The binder covered a surface of ribosomal RNA large subunit methyltransferase H, from Bacteroidota, where a strand and the loop following it lay beside a helix. The binder was a nanobody, numbered here sequentially along its chain. All structures and binding effects were computed, not measured.

Target sequence: MKIILLLVGKTEFPWVRSGIELYEERLKHYVSYQRIEIQELKATSSLTRQQIKEREGDAIMKYLKPNDELILMDERGEEFTSERFASQIEKKSIHGTKNVVFAIGGAYGFSDDIYKRANEKISLSKMTFSHQMVRVIFLEQLYRAYTIIKGEPYHHK

Starting nanobody: QVQLVESGGGSVQAGGSLRLSCAASGKTSQIFVFGWFRQAPGKEREGVAALDTIIDETYYADSVKGRFTVSLDNAKNTVYLQMNSLKPEDTALYYCAASPYVVFDNLEPDDYDYWGQGTQVTVSA

Predicted structure:
């Protein structure tokens, strides 16, 4: 199973990049993993929020294969415990899922076409985080999930 | 970081061919898009060709479509621009560029983070 983290917008801050790289380096010991960053749409002063979301959604769709499982990071998504998140990831691997794509959207969220294409939606918290912070938090949680799956010391109840 | 070094420029008669090379080094596994750009004297830098390495798609400016071909040798981390049926209008300084991001416009120079020093192509009438 391969995990793809698909991000709308560049990783802007050196400390965020360092945090991402820390957990990506740990993840490489557990799972085939790739990060794809979609550049921010430029010169958008004449575009509505809806038009921006639609163009971002078209860009996301280019990197999805028909059988990819798309999971949106969305505040309206289901909240999981770390144990339950680990269980869901393990189930996908056992069931032979080839690619699991986690998407973090831009500032305005996802287009309707992306919501229609999505298999699942998850939420990290009811609190709002910057899209830069969410990248590090998600990767730490993904790493934590793999430590639970393998029974390794990191996660504590 | 990524370093890009172009080679293969030179002088050629109209109708001739050249192949430009761009050797990438450094954190090359982080490069998702390669681009070729050119700048003629007194003009702005313009997109010529690009390769998205994630989906294996190529993009060409209308002025070079059918004459130029972009390709990648992954083993050598080297991007090529094969230029056939060259015209005097193709005379320019050619740049290799790379992006660690997927871009919205593959022929937009402002969308690229890493740049080579350029190699001169001169096409005589």
């Amino acid at each position: 199973m391969k995990i793809i983290l698909l991000l709308v917008g560049k990783t802007e801050f050196p400390w965020v990049r360092s945090g991402i790289e820390l957990y990506e380096e740990r993840l490489k010991h557990y799972v085939s993993y790739q990060r794809i960053e979609i550049q921010e749409l430029k010169a958008t002063s004449s575009l509505t929020r809806q038009q921006i979301k639609e163009r971002e959604g078209d860009a996301i769709m280019k990197y999805l294969k028909p059988n990819d499982e798309l999971i949106l990071m969305d505040e309206r998504g289901e909240e999981f415990t770390s144990e339950r998140f680990a269980s869901q990831i393990e189930k996908k691997s056992i069931h032979g899922t080839k690619n699991v794509v986690f998407a973090i959207g831009g500032a305005y969220g996802f287009s309707d076409d992306i919501y229609k294409r999505a298999n699942e939606k998850i939420s990290l918290s009811k609190m709002t985080f910057s899209h830069q912070m969410v990248r590090v938090i998600f990767l730490e949680q993904l790493y934590r999930a793999y430590t639970i799956i393998k029974g390794e010391p990191y996660h504590h109840k | 970081q990524v370093q890009l070094v172009e080679s293969g420029g030179g002088s050629v008669q109209a109708g001739g061919s050249l192949r430009l090379s761009c050797a990438a080094s450094g954190k090359t596994s982080q490069i998702f898009v390669f681009g070729w750009f050119r700048q003629a004297p007194g003009k702005e830098r313009e997109g010529v060709a690009a390769l998205d390495t994630i989906i294996d798609e190529t993009y060409y400016a209308d002025s070079v479509k059918g004459r130029f071909t972009v390709s990648l040798d992954n083993a050598k981390n080297t991007v090529y621009l094969q230029m056939n049926s060259l015209k005097p209008e193709d005379t320019a300084l050619y740049y290799c560029a790379a992006s660690p991001y997927v871009v919205f416009d593959n022929l937009e120079p402002d969308d690229y983070d890493y740049w080579g020093q350029g190699t001169q192509v001169t096409v005589s009438a």

The target's strand carried I36, E37 and I38, its loop continued through Q39, E40 and L41, and its helix presented A59, K62 and Y63. The nanobody's CDR3 ran along the strand and loop, while CDR2 met the helix. Each mutant was built on and compared with the baseline, the best design up to that point. All substitutions were in the binder.

## Mutant 1: I54S+I55F

In CDR2, I54 rested against target I36 and Y63, and I55 against target K62 and Y63. The mutant ranked far lower and yielded no reliable pose. Serine may have removed hydrophobic contact, or phenylalanine may have crowded the helix.

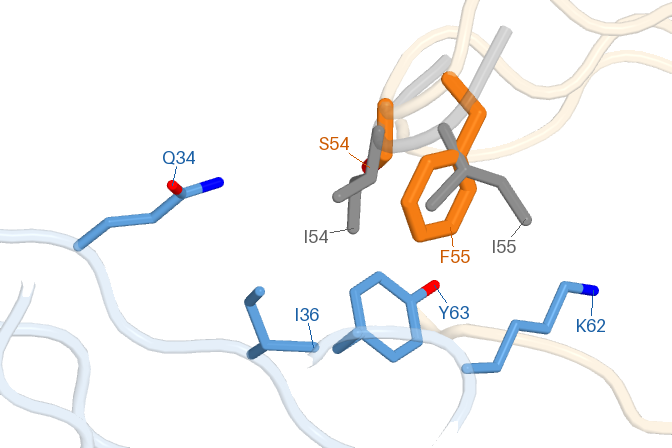
I54S+I55F is shown with old side chains in gray, new ones in orange, and target I36, K62 and Y63 in blue. Here and below, any dashes link polar atoms that lie close in one sampled model; the text follows the consensus of the predictions, so the two can differ.

## Mutant 2: Y101S

Y101 in CDR3 touched target K10, E37 and Q39. Serine left the ranking about level and was not kept. It still reached K10 and E37, suggesting that the aromatic ring added little.

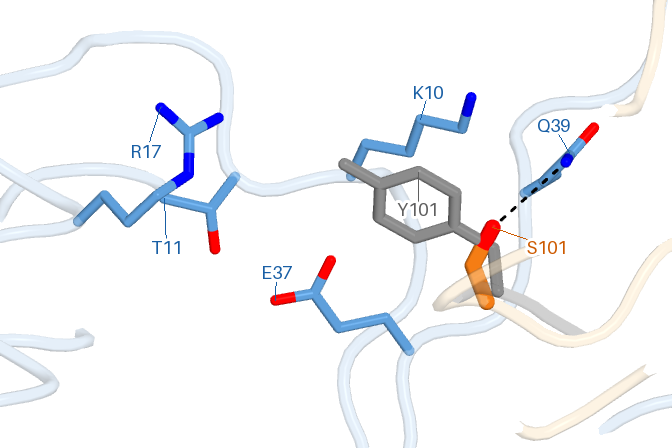
Y101S is shown with target K10, E37 and Q39.

## Mutant 3: I54V+F104Y

I54 contacted target I36 and Y63, while F104 in CDR3 spanned target I38 through L41, E56 and A59. The calculation favored this pair, which became the baseline.

V54 kept both partners, Y104 retained target I38, E40, L41 and A59, and binder V102 now reached target I36. The smaller valine may have let the loops settle, or tyrosine's hydroxyl may have suited its partly polar surroundings. Neither substitution was tested alone.

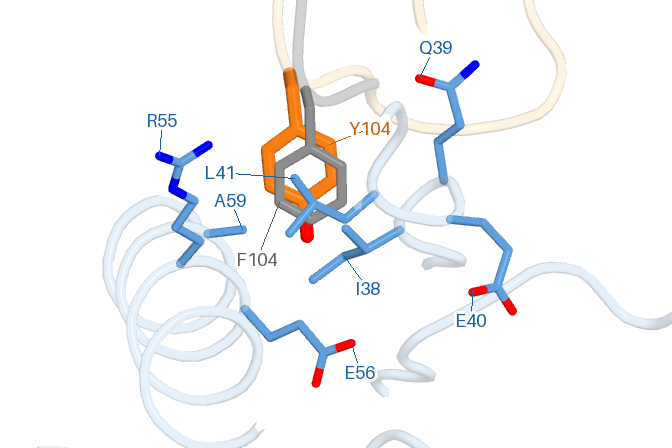
F104Y is shown with target I38, E40, L41 and A59.

## Mutant 4: V102Y

V102 in CDR3 sat among target I36, I38 and Y63, its backbone hydrogen-bonded to that of target E37 and Q39. Tyrosine ranked lower.

It preserved the backbone pairing, reached target A59 and hydrogen-bonded to target K62, but lost I36. Packing also lapsed between binder D52 and target Y63, and between binder Y101 and target Q39. The ring was probably too bulky, despite its added contacts.

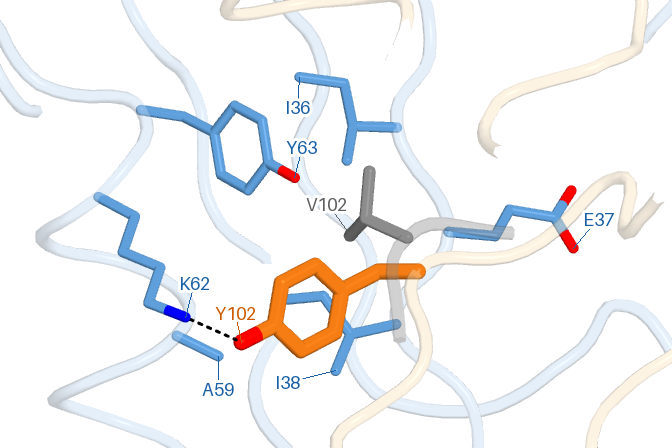
V102Y is shown with target I36, I38, K62 and Y63.

## Mutant 5: V54L+Y59F

V54 lay against target I36 and Y63, and binder Y59 hydrogen-bonded to target K62. The mutant was neither favored nor disfavored, so the baseline stood. Leucine kept the same partners, while F59 had no stable contact and binder V102 lost target I36. The hydrogen bond seemed dispensable, unless leucine offset its loss.

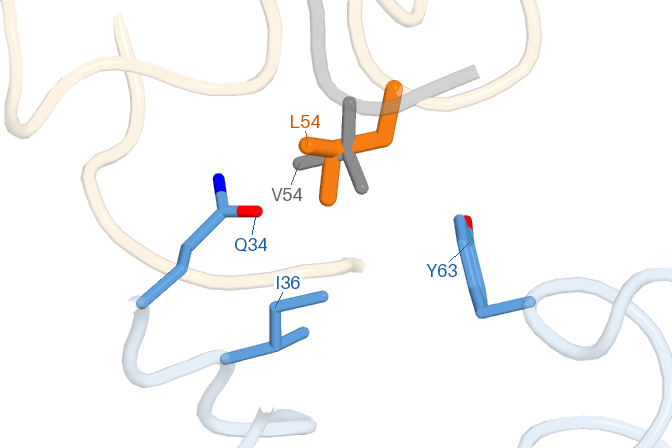
V54L is shown with target Q34, I36 and Y63.

## Mutant 6: V102T+Y104R

V102 touched target I36, I38 and Y63, and Y104 covered target I38, E40, L41 and A59. The calculation strongly disfavored the pair and could not place the binder with confidence. Putting a hydroxyl and a charge against largely nonpolar residues was probably costly, though their shares could not be separated.

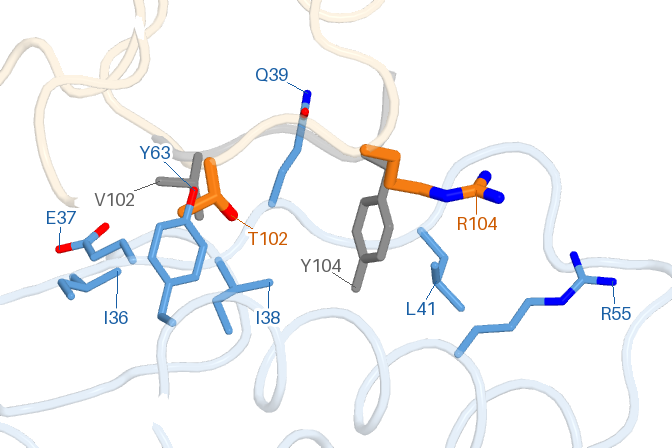
V102T+Y104R is shown with target I36, I38, L41 and Y63.

## Mutant 7: F32L

F32 in CDR1 leaned on target I36. Leucine ranked higher and was carried forward.

L32 kept that contact, while target E21 gained a salt bridge from binder K27 and a hydrogen bond from binder Q30. A backbone hydrogen bond to target Q39 appeared at binder Y104 and disappeared at binder D111. The smaller side chain may have let CDR1 settle closer to the target.

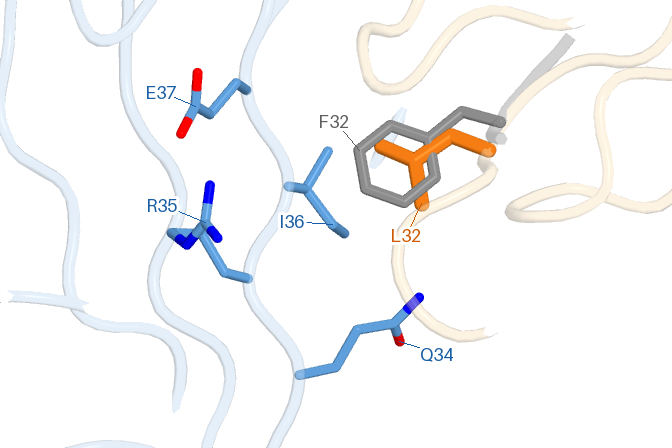
F32L is shown with target R35 and I36.

## Mutant 8: D105L

D105 in CDR3 had no lasting contact with the target. With leucine there, the design ranked far lower.

L105 made no stable contact either, but binder Y59 lost its bond to target K62, V103 its packing against target Q39, and Y104 its backbone bond to Q39. Aspartate may have supported the shape of CDR3, and through it the interface.

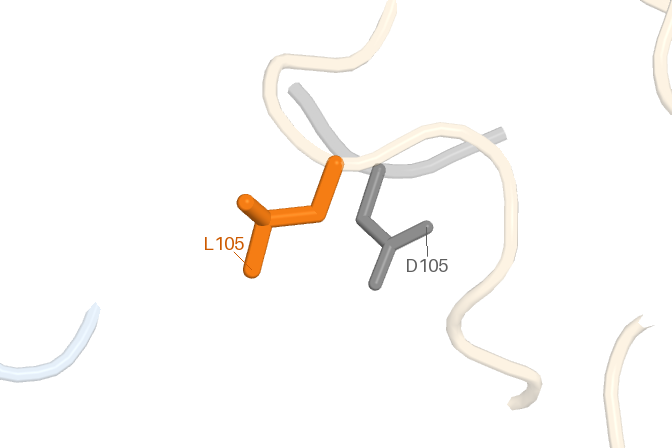
D105L is shown with no target residue near enough to draw.

## Mutant 9: S29F+V102Y

S29 in CDR1 had no regular partner on the target, whereas V102 met target I36, I38 and Y63. This combination was disfavored.

F29 found no partner, and Y102 traded target I36 for A59 and K62. Both CDR1 links to target E21 vanished, as did the contact of binder V54 with target I36. Tyrosine may again have shifted the binder.

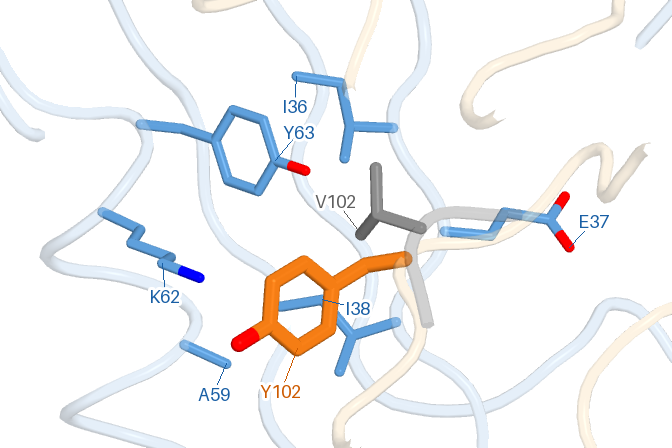
V102Y is shown with target I36, A59, K62 and Y63.

## Mutant 10: I55W+Y101K

I55 lay on target K62 and Y63, and Y101 on target K10 and E37. The mutant ranked far below the baseline, with no trustworthy pose. Since position 101 had tolerated serine, tryptophan's bulk was a plausible cause, but lysine could also have been repelled by target K10.

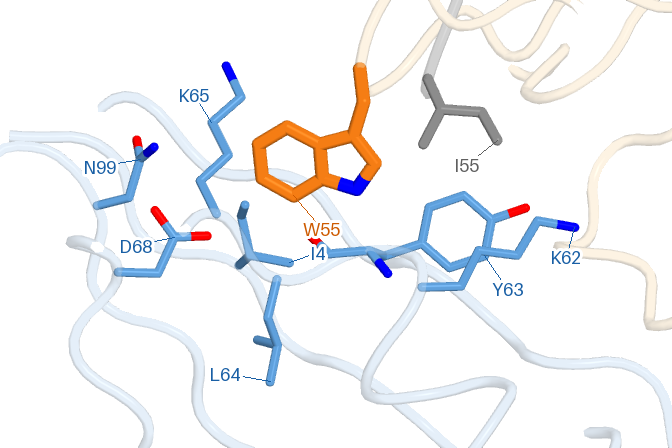
I55W is shown with target K62, Y63, L64 and K65.

## Mutant 11: D56G+V102Y

Binder D56 in CDR2 made no stable target contact, and V102 rested on target I36, I38 and Y63. The calculation ranked the pair lower.

G56 stayed unengaged. Y102 lost target I36 and hydrogen-bonded to target K62, which lost its contacts with binder I55 and Y59. The salt bridge to target E21 also disappeared. Tyrosine appeared to gain contacts at its neighbors' expense.

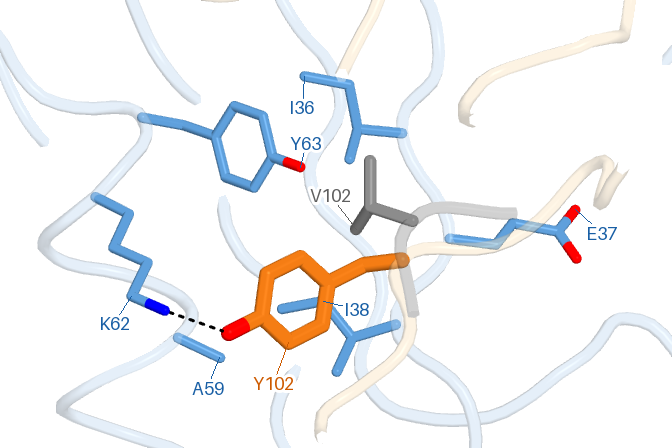
V102Y is shown with target I38, K62 and Y63.

## Mutant 12: L32Y+V103Y

L32 touched target I36, and V103 in CDR3 touched target Q39. The two tyrosines were heavily disfavored, and no dependable pose emerged. Restoring a ring at 32 may have undone the benefit of leucine, and added bulk at 103 may have disturbed the neighboring backbone pairing.

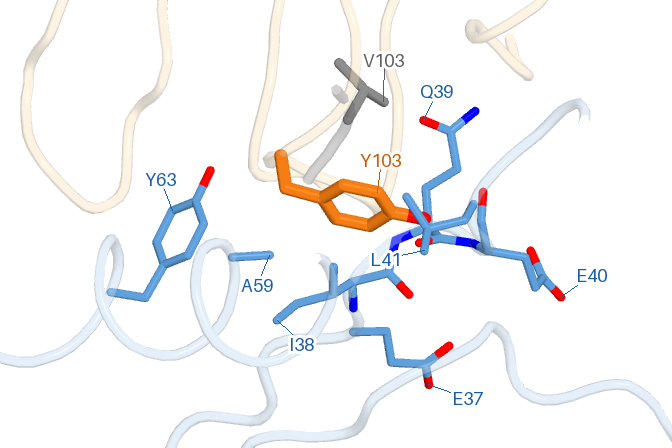
V103Y, laid onto the earlier design's pose, is shown with target I38, Q39 and E40.

## Mutant 13: I55E+V102Y

I55 contacted target K62 and Y63, and V102 target I36, I38 and Y63. This mutant ranked much lower, and its placement was uncertain. Glutamate might have been expected to pair with K62, yet the drop exceeded that of V102Y alone on an earlier baseline. Position 55 therefore seemed to need nonpolar packing more than a complementary charge.

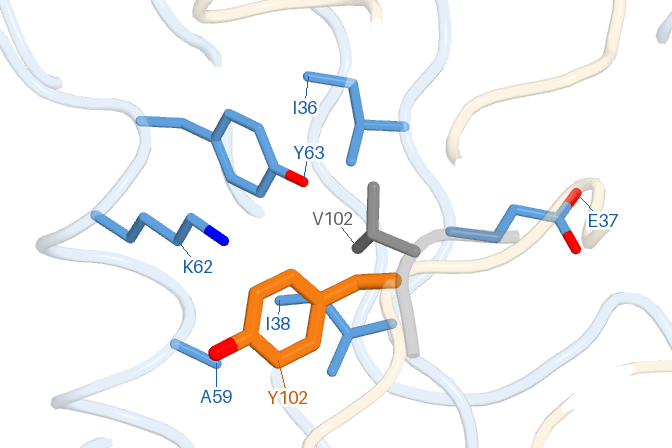
V102Y is shown with target I36, I38 and Y63.

## Mutant 14: D56G+S99V

Neither binder D56 nor S99, in CDR3, consistently touched the target. The pair was favored by the calculation and became the baseline.

The new residues made no stable contacts either, and binder D111 lost its salt bridge to target K42, so contacts did not explain the gain. Glycine may have eased a turn, or valine may have steadied CDR3.

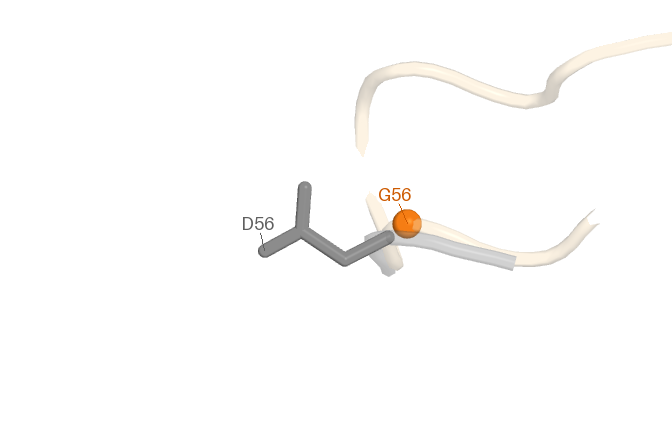
D56G is shown with no target residue within drawing range.

## Mutant 15: F34M+V102Y

Binder F34 in CDR1 had no persistent target contact, while V102 still met target I36, I38 and Y63. The mutant ranked below the baseline.

M34 remained unengaged, Y102 bonded to target K62, and binder Y104 gained contact with target R55 and a bond to the backbone of target Q39. However, positions 54 and 102 both lost target I36, and CDR1 lost target E21, again suggesting that tyrosine fitted poorly.

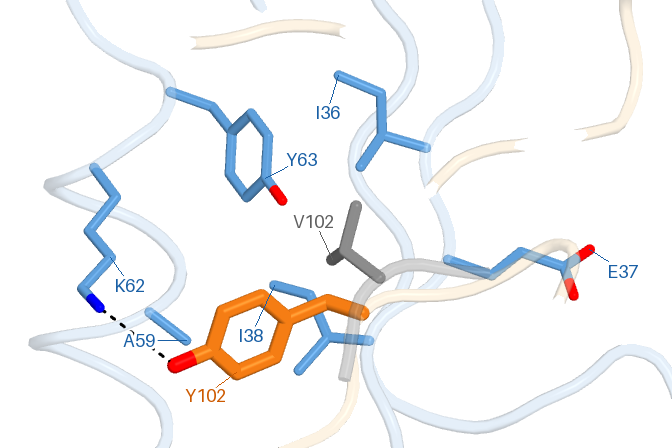
V102Y is shown with target I36, E37, I38 and K62.

## Mutant 16: E57D+P100N

E57 in CDR2 only grazed target K62, as P100 in CDR3 did target E37. The ranking was essentially unchanged, and the pair was not kept. Both new residues remained marginal, which probably explained the tolerance, although binder Y104 gained a bond to the backbone of target Q39.

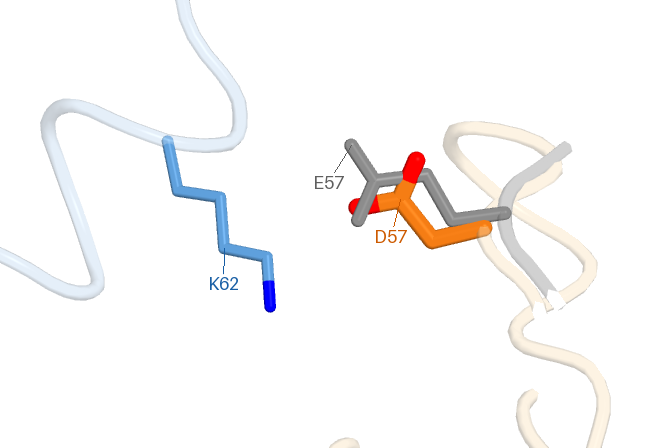
E57D is shown with target K62.

## The resulting design

The best design was mutant 14, which carried F32L+I54V+D56G+S99V+F104Y. It ranked far higher than the starting nanobody, and its interface was predicted with confidence.

Final sequence: QVQLVESGGGSVQAGGSLRLSCAASGKTSQILVFGWFRQAPGKEREGVAALDTVIGETYYADSVKGRFTVSLDNAKNTVYLQMNSLKPEDTALYYCAAVPYVVYDNLEPDDYDYWGQGTQVTVSA

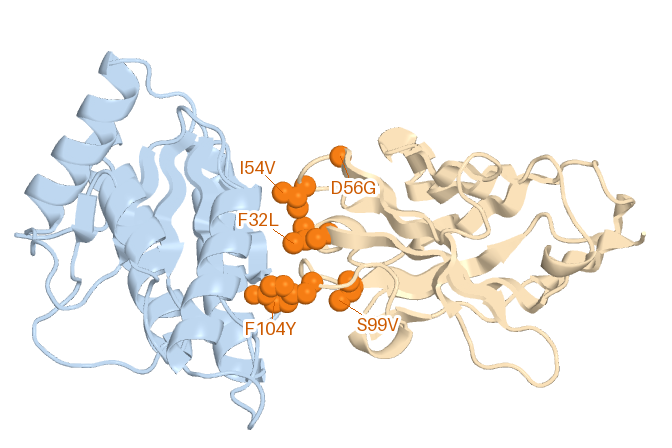
The final complex is shown with the target in pale blue, the binder in pale orange, and side chains differing from the start as orange spheres.

The predictions favored a CDR3 backbone paired with target E37 and Q39, and compact hydrophobic side chains around target I36, I38 and Y63: leucine at binder position 32, valine or leucine at 54, isoleucine at 55 and valine at 102. An aromatic residue at 104 covered target L41 and A59. Polar links surrounded this core, from binder K27 and Q30 to target E21 and from binder D52 to target Y63. Binder positions 57, 59, 100 and 101 tolerated some change.

The clearest substitutions to avoid were V102Y, disfavored in every background, and D105L, although that aspartate made no stable target contact. Aromatic or acidic residues at 55, serine at 54, V102T+Y104R and L32Y+V103Y were also disfavored, but were tested only in double mutants. For predicted binding, this surface favored a close nonpolar fit over larger side chains that reached more residues.